# Reviewing nanobody mutations against a streptococcal acetyltransferase

This site on a Streptococcus acetyltransferase posed a problem of mixed chemistry. Its helices and loops interleave nonpolar side chains with glutamates, lysines and exposed backbone, so a binder had to cover greasy surface without stranding polar groups. The structures and binding effects described here were all computational predictions, and none was measured.

Target sequence: MTELEKMLAGHLYDASDPVLRQEREVARKQMANFNRELEPKKRSSILKEWLGQTGQDIYMEPHFVCDYGSNIYLGENFYANFNTTMLDVCEIHIGKNAMIGPNCQFLYL

Starting nanobody: QVQLVESGGGLVQPGRSLRLSCAASGYKYKINVMAWYRQAPGKQRELVASISIDGSTYYADSVKGRFTISRDNGKNTVYLQMNSLKPEDTAVYYCNVPRSRYWGQGTQVTVSS

A model of the two together, with the target as the first chain:
Amino acid sequence: MTELEKMLAGHLYDASDPVLRQEREVARKQMANFNRELEPKKRSSILKEWLGQTGQDIYMEPHFVCDYGSNIYLGENFYANFNTTMLDVCEIHIGKNAMIGPNCQFLYL
Amino acid sequence: QVQLVESGGGLVQPGRSLRLSCAASGYKYKINVMAWYRQAPGKQRELVASISIDGSTYYADSVKGRFTISRDNGKNTVYLQMNSLKPEDTAVYYCNVPRSRYWGQGTQVTVSS
Repeated sequence: MTELEKMLAGHLYDASDPVLRQEREVARKQMANFNRELEPKKRSSILKEWLGQTGQDIYMEPHFVCDYGSNIYLGENFYANFNTTMLDVCEIHIGKNAMIGPNCQFLYL
Repeated sequence: QVQLVESGGGLVQPGRSLRLSCAASGYKYKINVMAWYRQAPGKQRELVASISIDGSTYYADSVKGRFTISRDNGKNTVYLQMNSLKPEDTAVYYCNVPRSRYWGQGTQVTVSS
């Protein structure tokens, strides 16, 4: 198993693995781009290109924080207010029409 | 549906070169990291090289200085230039996009006198 496969399966894994490090480095750049972007449509476009999957009509307020982004799957009509944290060392799946209030944390999914 | 197709393997003599290609299709998003793994008979699959969309690279110690990973972001294609091949490089080489957890079917590289 690769270290990514171990991580997503809930096994002990090496967080210093080069592929995992490279994925987190890309995620940090995407978080920075998202969190400095003032236009809501552009913020949504960043999520659509970055996250594991999204619906067409999604919306999120800054400041968004995650480990990878690529392990996050959002359904249609997703809405999140300010300061959402998603520690996606496991897959995070959120269904259709979810409305997330401010300061929501997904830490042990 | 995501597909990964490797090509470029073959039988070569020690000291020769091969260039592997892997084309990724069916992606609706930008591919961040692309990687080459290899698996020799009776051994575990090992990371050979990886490259991020920003161009950062990693190489296993056993291939540093001999192998070069590169990518064409416009084609979602990753390459592995393998120079100075040794018998210990004999393996099936797999392309992987870690985010998608998809693997290609692999391409055989055999280095033998």

Both chains are numbered sequentially, without an antibody numbering scheme. Every mutation was in the binder, and each variant was compared with the template, meaning the best design up to that point.

## Y29R/Y58K

Our model estimated that Y29R/Y58K sharply diminished binding. Y29 in CDR1 had rested against target E49, and Y58 in CDR2 against target P18. With both rings replaced by flexible cations, no reliable pose emerged, and the two effects could not be separated.

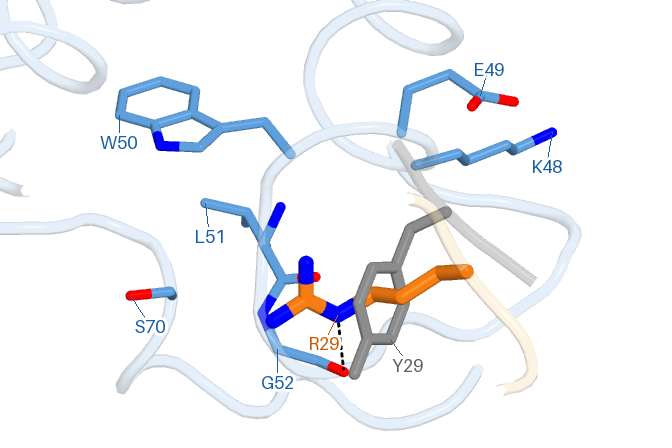
Y29R near target E49 and L51, with the old side chain gray, the new one orange and target residues blue. Here and below, any dashes link polar atoms that lie close in one sampled model; the description keeps to bonds found in a majority of the models.

## T57P/P98N

The T57P/P98N variant was predicted to bind far worse. T57 in CDR2 had only grazed target Q22, while P98 in CDR3 lay against target V19. The model could not place the variant confidently. Moving prolines in or out can reshape loops, so either mutation might have been responsible.

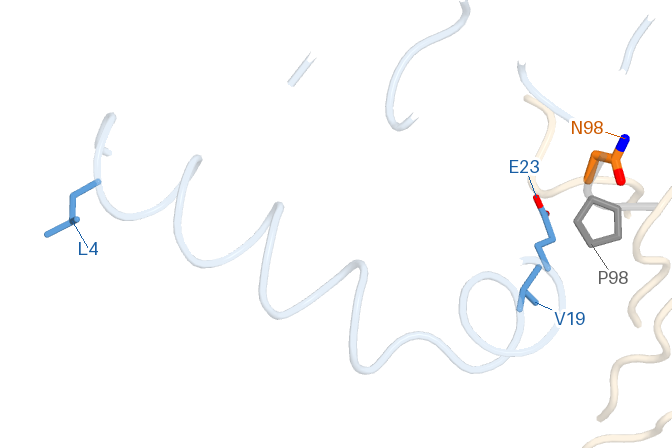
P98N near target L4, V19 and E23.

## P98S/R99V

For P98S/R99V, both in CDR3, the computed call was essentially unchanged binding. S98 exchanged proline's contact with target V19 for a hydrogen bond to target E23. R99 had bonded to the backbone of target W50 and L51 and touched S70, whereas V99 merely brushed target Y73. The arginine's bonds appeared dispensable, at least in this pairing.

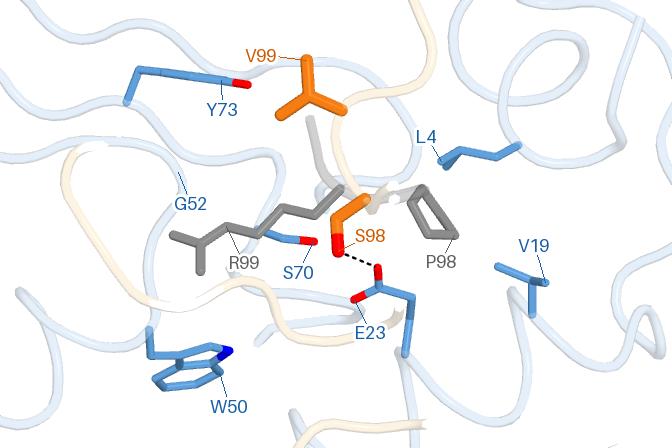
P98S/R99V among target V19, E23, W50 and Y73.

## R99H

The complex bearing R99H was predicted to be about as tight as the template's. Histidine left the target backbone, lay against target L4 and S70, and hydrogen-bonded to S70 and N71. These gains may have been offset elsewhere, since binder Y29 lost target E49 and binder R101 lost its salt bridge to target E91.

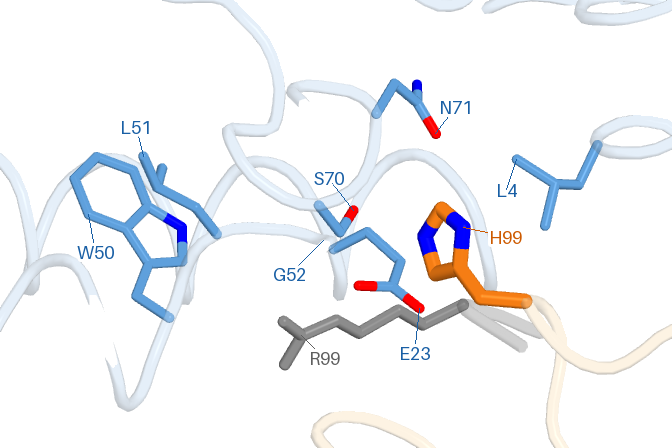
R99H near target L4, S70 and N71.

## R99N

Taken alone, R99N was expected to bind about as well as the template. The short amide gave up arginine's bonds and only skimmed target L4, S70, N71 and Y73. Binder N32 gained a bond to the target W50 backbone, and binder W103 settled against target E5, perhaps compensating.

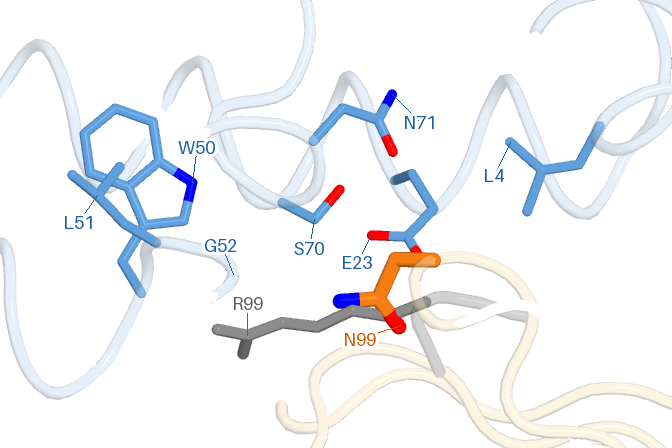
R99N near target L4, W50, S70 and N71.

## Y58N

In the Y58N variant, predicted recognition of the target was poorer. This CDR2 position still touched target P18, although binder Y29 lost target E49. A small amide probably covered the proline less well than an aromatic face, which can stack against its ring.

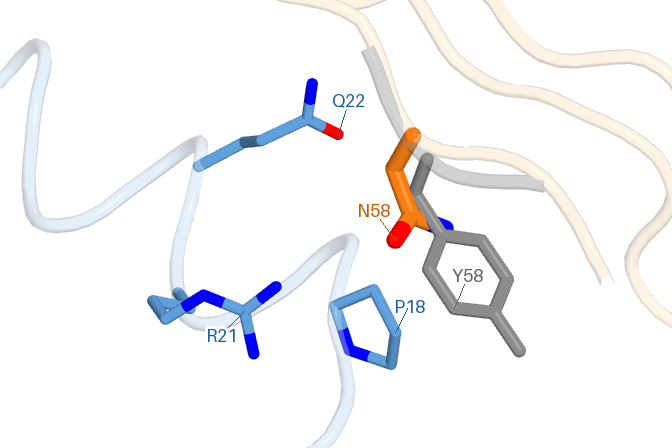
Y58N beside target P18, R21 and Q22.

## Y29K

Our model estimated that Y29K boosted binding, and it became the template. Tyrosine had leaned on target E49, whereas lysine hydrogen-bonded to the backbone of target K48 and L51. Here a helix gives way to a loop, and its exposed carbonyls plausibly suited a long, positively charged donor. Binder N32 also gained a bond to target E23.

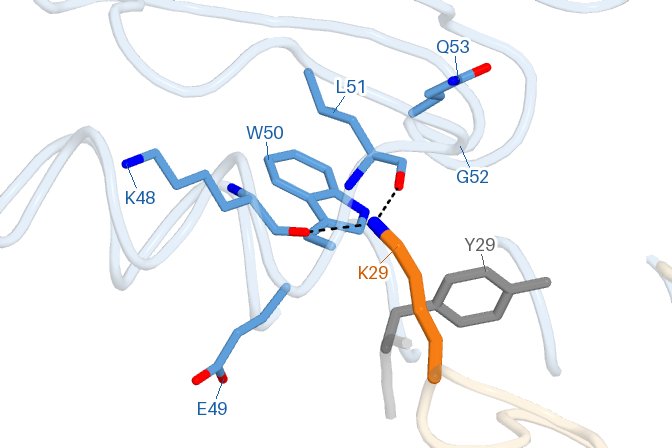
Y29K beside target K48, E49 and L51.

## N32K/R99Y

The N32K/R99Y variant was predicted to bind about the same. In CDR1, K32 kept the contact with target V26 but lost the bond to E23. R99, which in this template bonded to target S70 and N71, gave way to a ring touching those residues plus L4, L8 and E23. Binder K30 also engaged target E49. A gain at one position could have masked a loss at the other.

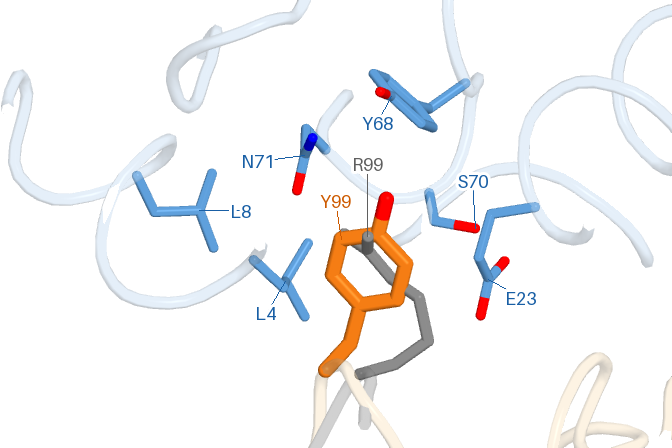
R99Y among target L4, L8, E23, S70 and N71.

## Y58F

For Y58F, computed binding was about level with the template. Phenylalanine sat against target P18 as tyrosine had. Together with Y58N, this suggested that the ring mattered and the hydroxyl added little.

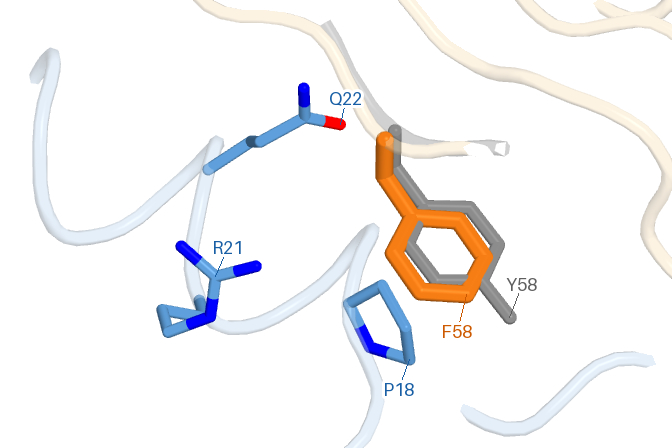
Y58F beside target P18, R21 and Q22.

## I51Y

The complex bearing I51Y was predicted to differ little in strength. Both side chains at this CDR2 position made only glancing contact with target Q22, so the added bulk found little to cover. Binder S52 moved against Q22, while binder S50 lost a backbone hydrogen bond to it.

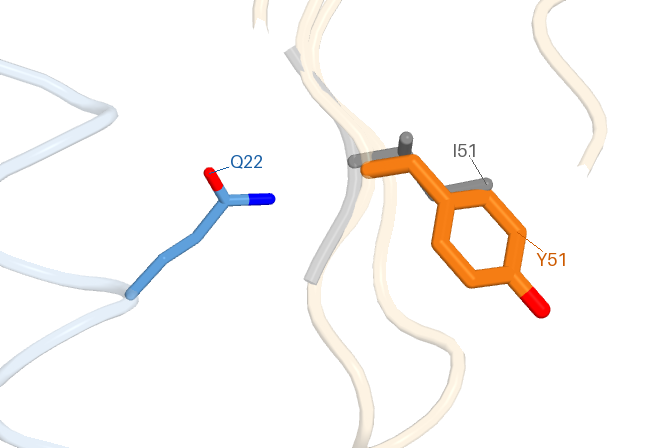
I51Y near target Q22.

## K29R

Taken alone, K29R was expected to bind about as tightly as the template. Arginine shifted the bonds from the backbone of target K48 and L51 to that of L51 and G52, and lay along E49 and G52. Either long cation seemed to suit this spot. Because this variant differed from Y29R/Y58K only at position 58, Y58K became the likelier cause of that earlier collapse.

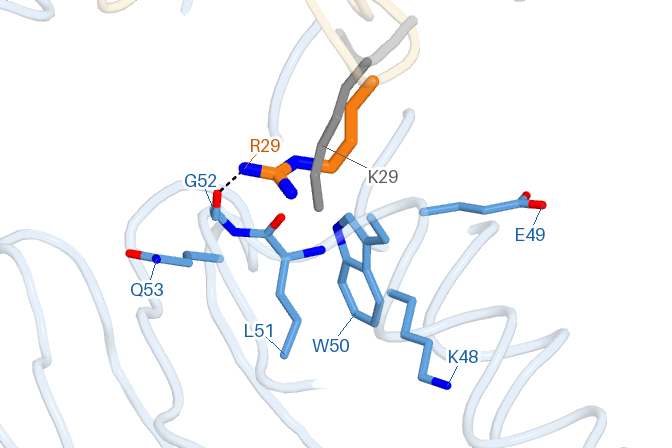
K29R beside target E49, L51 and G52.

## S50K/T57K

In the S50K/T57K variant, predicted recognition was far poorer. Both positions lie in CDR2, where S50 had hydrogen-bonded to target Q22 and T57 had scarcely reached it. No dependable pose was found. A long, charged side chain may not have fitted in serine's place, but T57K could also have contributed.

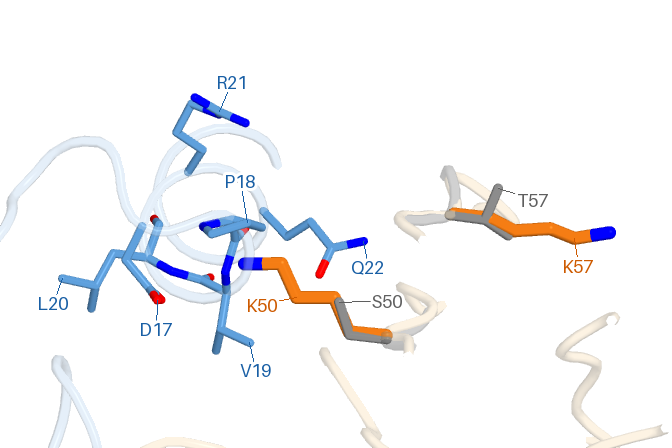
S50K/T57K, laid onto the earlier design's pose, near target P18, V19 and Q22.

## R99F

Our model estimated that R99F improved binding, and it was carried forward. Phenylalanine gave up arginine's bonds to target S70 and N71 and nestled among target L4, M7, E23, Y68, S70 and N71. Binder K29 lost its bond to the target K48 backbone.

Burying a large nonpolar ring in this partly greasy pocket probably explained the gain, since histidine and asparagine had brought none. Tyrosine had been tried only alongside N32K, so its hydroxyl could not be judged.

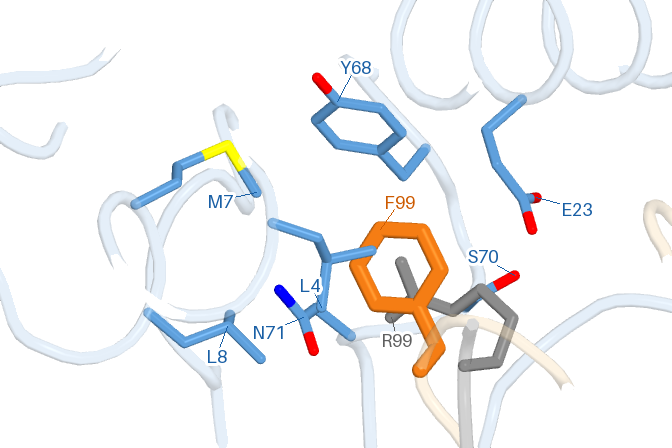
R99F among target L4, M7, E23, Y68, S70 and N71.

## I31P/S50N

The I31P/S50N variant was predicted to bind better and became the template. In CDR2, N50 kept serine's hydrogen bond to target Q22, added one to the target P18 backbone and touched V19. Position 31 in CDR1 had no steady target contact before or after, though proline may have stiffened the loop. Neither mutation was isolated.

The surroundings shifted too. Binder N32 traded its bond to target E23 for one to the W50 backbone, and the binder I51 backbone bonded to target Q22. Binder K29 lost its bond to the target L51 backbone and settled against G52, while binder I53 left target V26.

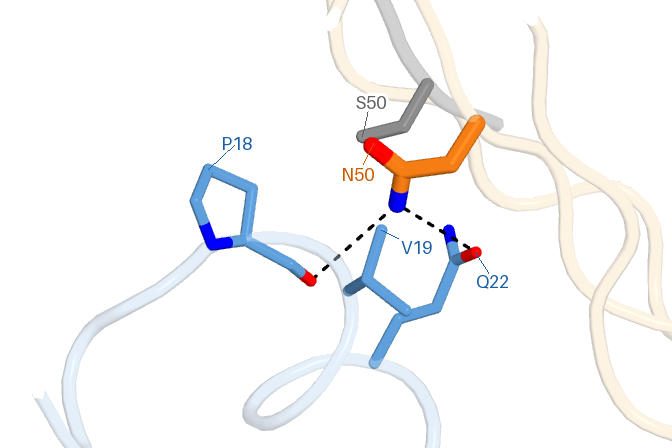
S50N beside target P18, V19 and Q22.

## K29N/N50M

For K29N/N50M, the computed call was much weaker binding. In CDR1, K29 had spanned target E49, L51 and G52, but N29 reached only E49, bonding to its backbone. In CDR2, M50 touched target P18, V19 and Q22 without asparagine's hydrogen bonds. Binder N32 and I51 lost their bonds as well. Shorter reach, lost polar pairing or both could have been the cause.

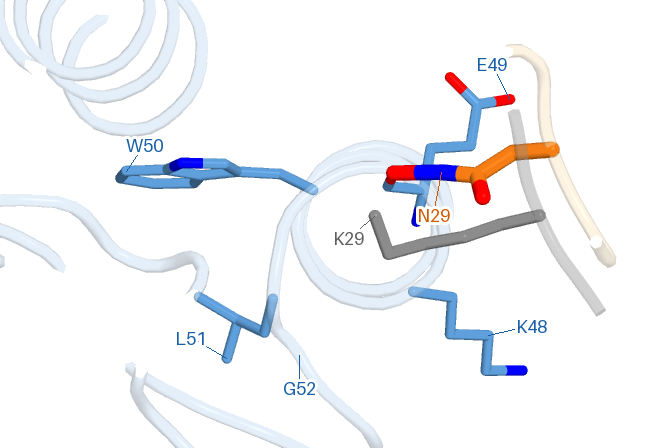
K29N beside target E49, L51 and G52.

## P98L

The complex bearing P98L was predicted to be far looser. Proline had fitted against target V19 and E23, whereas leucine held no steady contact. Binder N32 lost its bonds to target W50 and S70, and binder I51 its bond to target Q22. Since serine had been tolerated alongside R99V, leucine's bulk may have disturbed CDR3 more than the loss of proline itself.

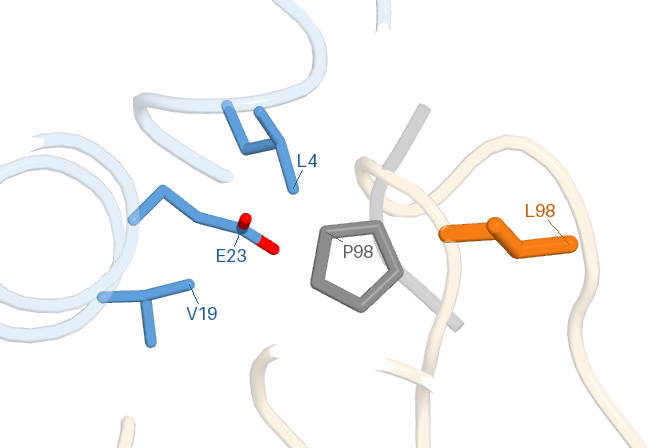
P98L near target L4, V19 and E23.

## K30Y/V33Y

The K30Y/V33Y pair was expected to bind much less tightly. In CDR1, K30 had been at the fringe of target E49, while V33 sat against target Q22 and E23. The model found no trustworthy arrangement. A ring at 33 may have crowded the target helix, although K30Y was never tested separately.

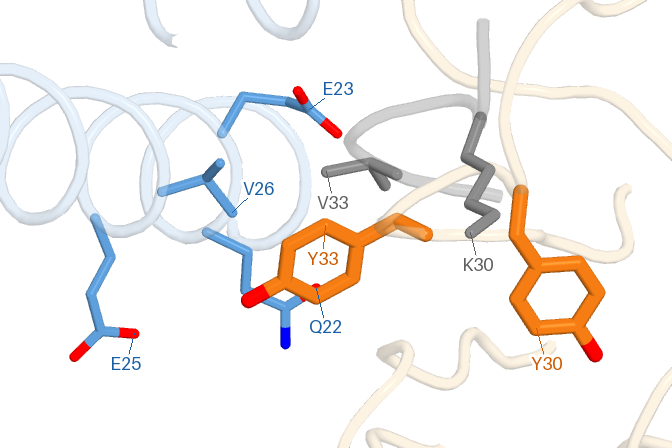
K30Y/V33Y with target Q22, E23, E25 and V26.

## S56D

In the S56D variant, predicted recognition roughly equaled the template's. This CDR2 residue bonded to target Q22 through its backbone both before and after, which probably explained the indifference to its side chain. The added carboxylate gained no salt bridge to target K29.

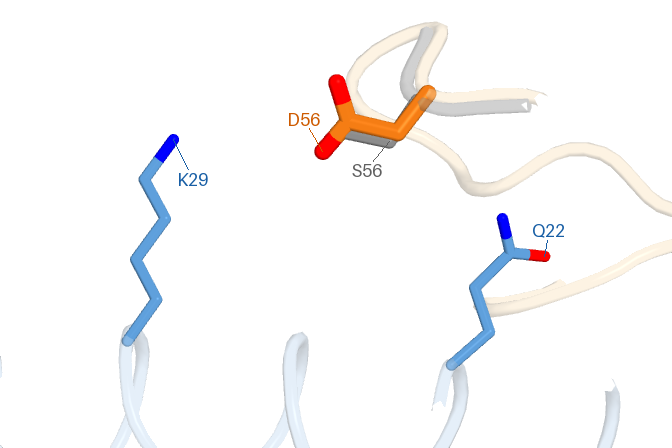
S56D near target Q22 and K29.

## The resulting design

The best design carried Y29K, I31P, S50N and R99F. It had a confidently modelled interface and was predicted to bind far better than the starting nanobody.

Final sequence: QVQLVESGGGLVQPGRSLRLSCAASGYKKKPNVMAWYRQAPGKQRELVANISIDGSTYYADSVKGRFTISRDNGKNTVYLQMNSLKPEDTAVYYCNVPFSRYWGQGTQVTVSS

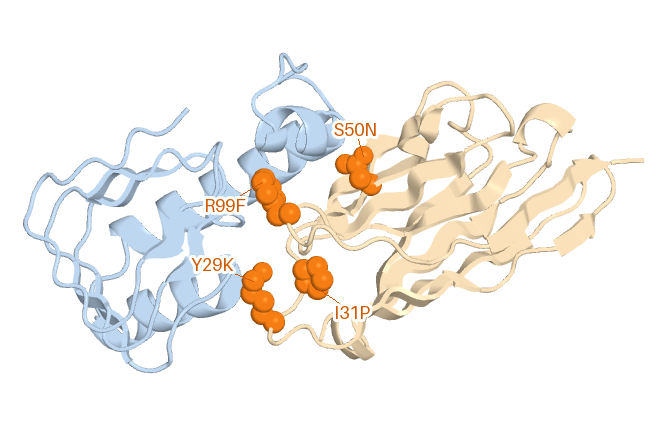
The whole final complex, with the target pale blue, the binder pale orange and side chains differing from the start as orange spheres.

## What this target wants from a binder

The predictions favored a long cation, lysine or arginine, at binder position 29 beside target E49 to G52. They favored phenylalanine at 99, in the pocket around target L4, M7 and Y68, and an aromatic ring at 58 against target P18.

Along the target helix bearing V19, Q22 and E23, the favored design used compact residues: V33, P98 and a hydrogen-bonding N50, whose benefit was seen only together with P31. Binder backbone at 51, 52 and 56 held target Q22, and binder N32 bonded to target W50 and S70. Salt bridges from binder D54 to target K29 and binder R101 to target E91 persisted, as did framework contacts from Y37, L47 and W103, but these positions were never mutated.

The predictions argued against leucine at 98 and against asparagine, and probably lysine, at 58. Long or bulky residues at 33 and 50, asparagine at 29 or 98, tyrosine at 30, and proline or lysine at 57 warranted caution, though each fared badly only as part of a pair.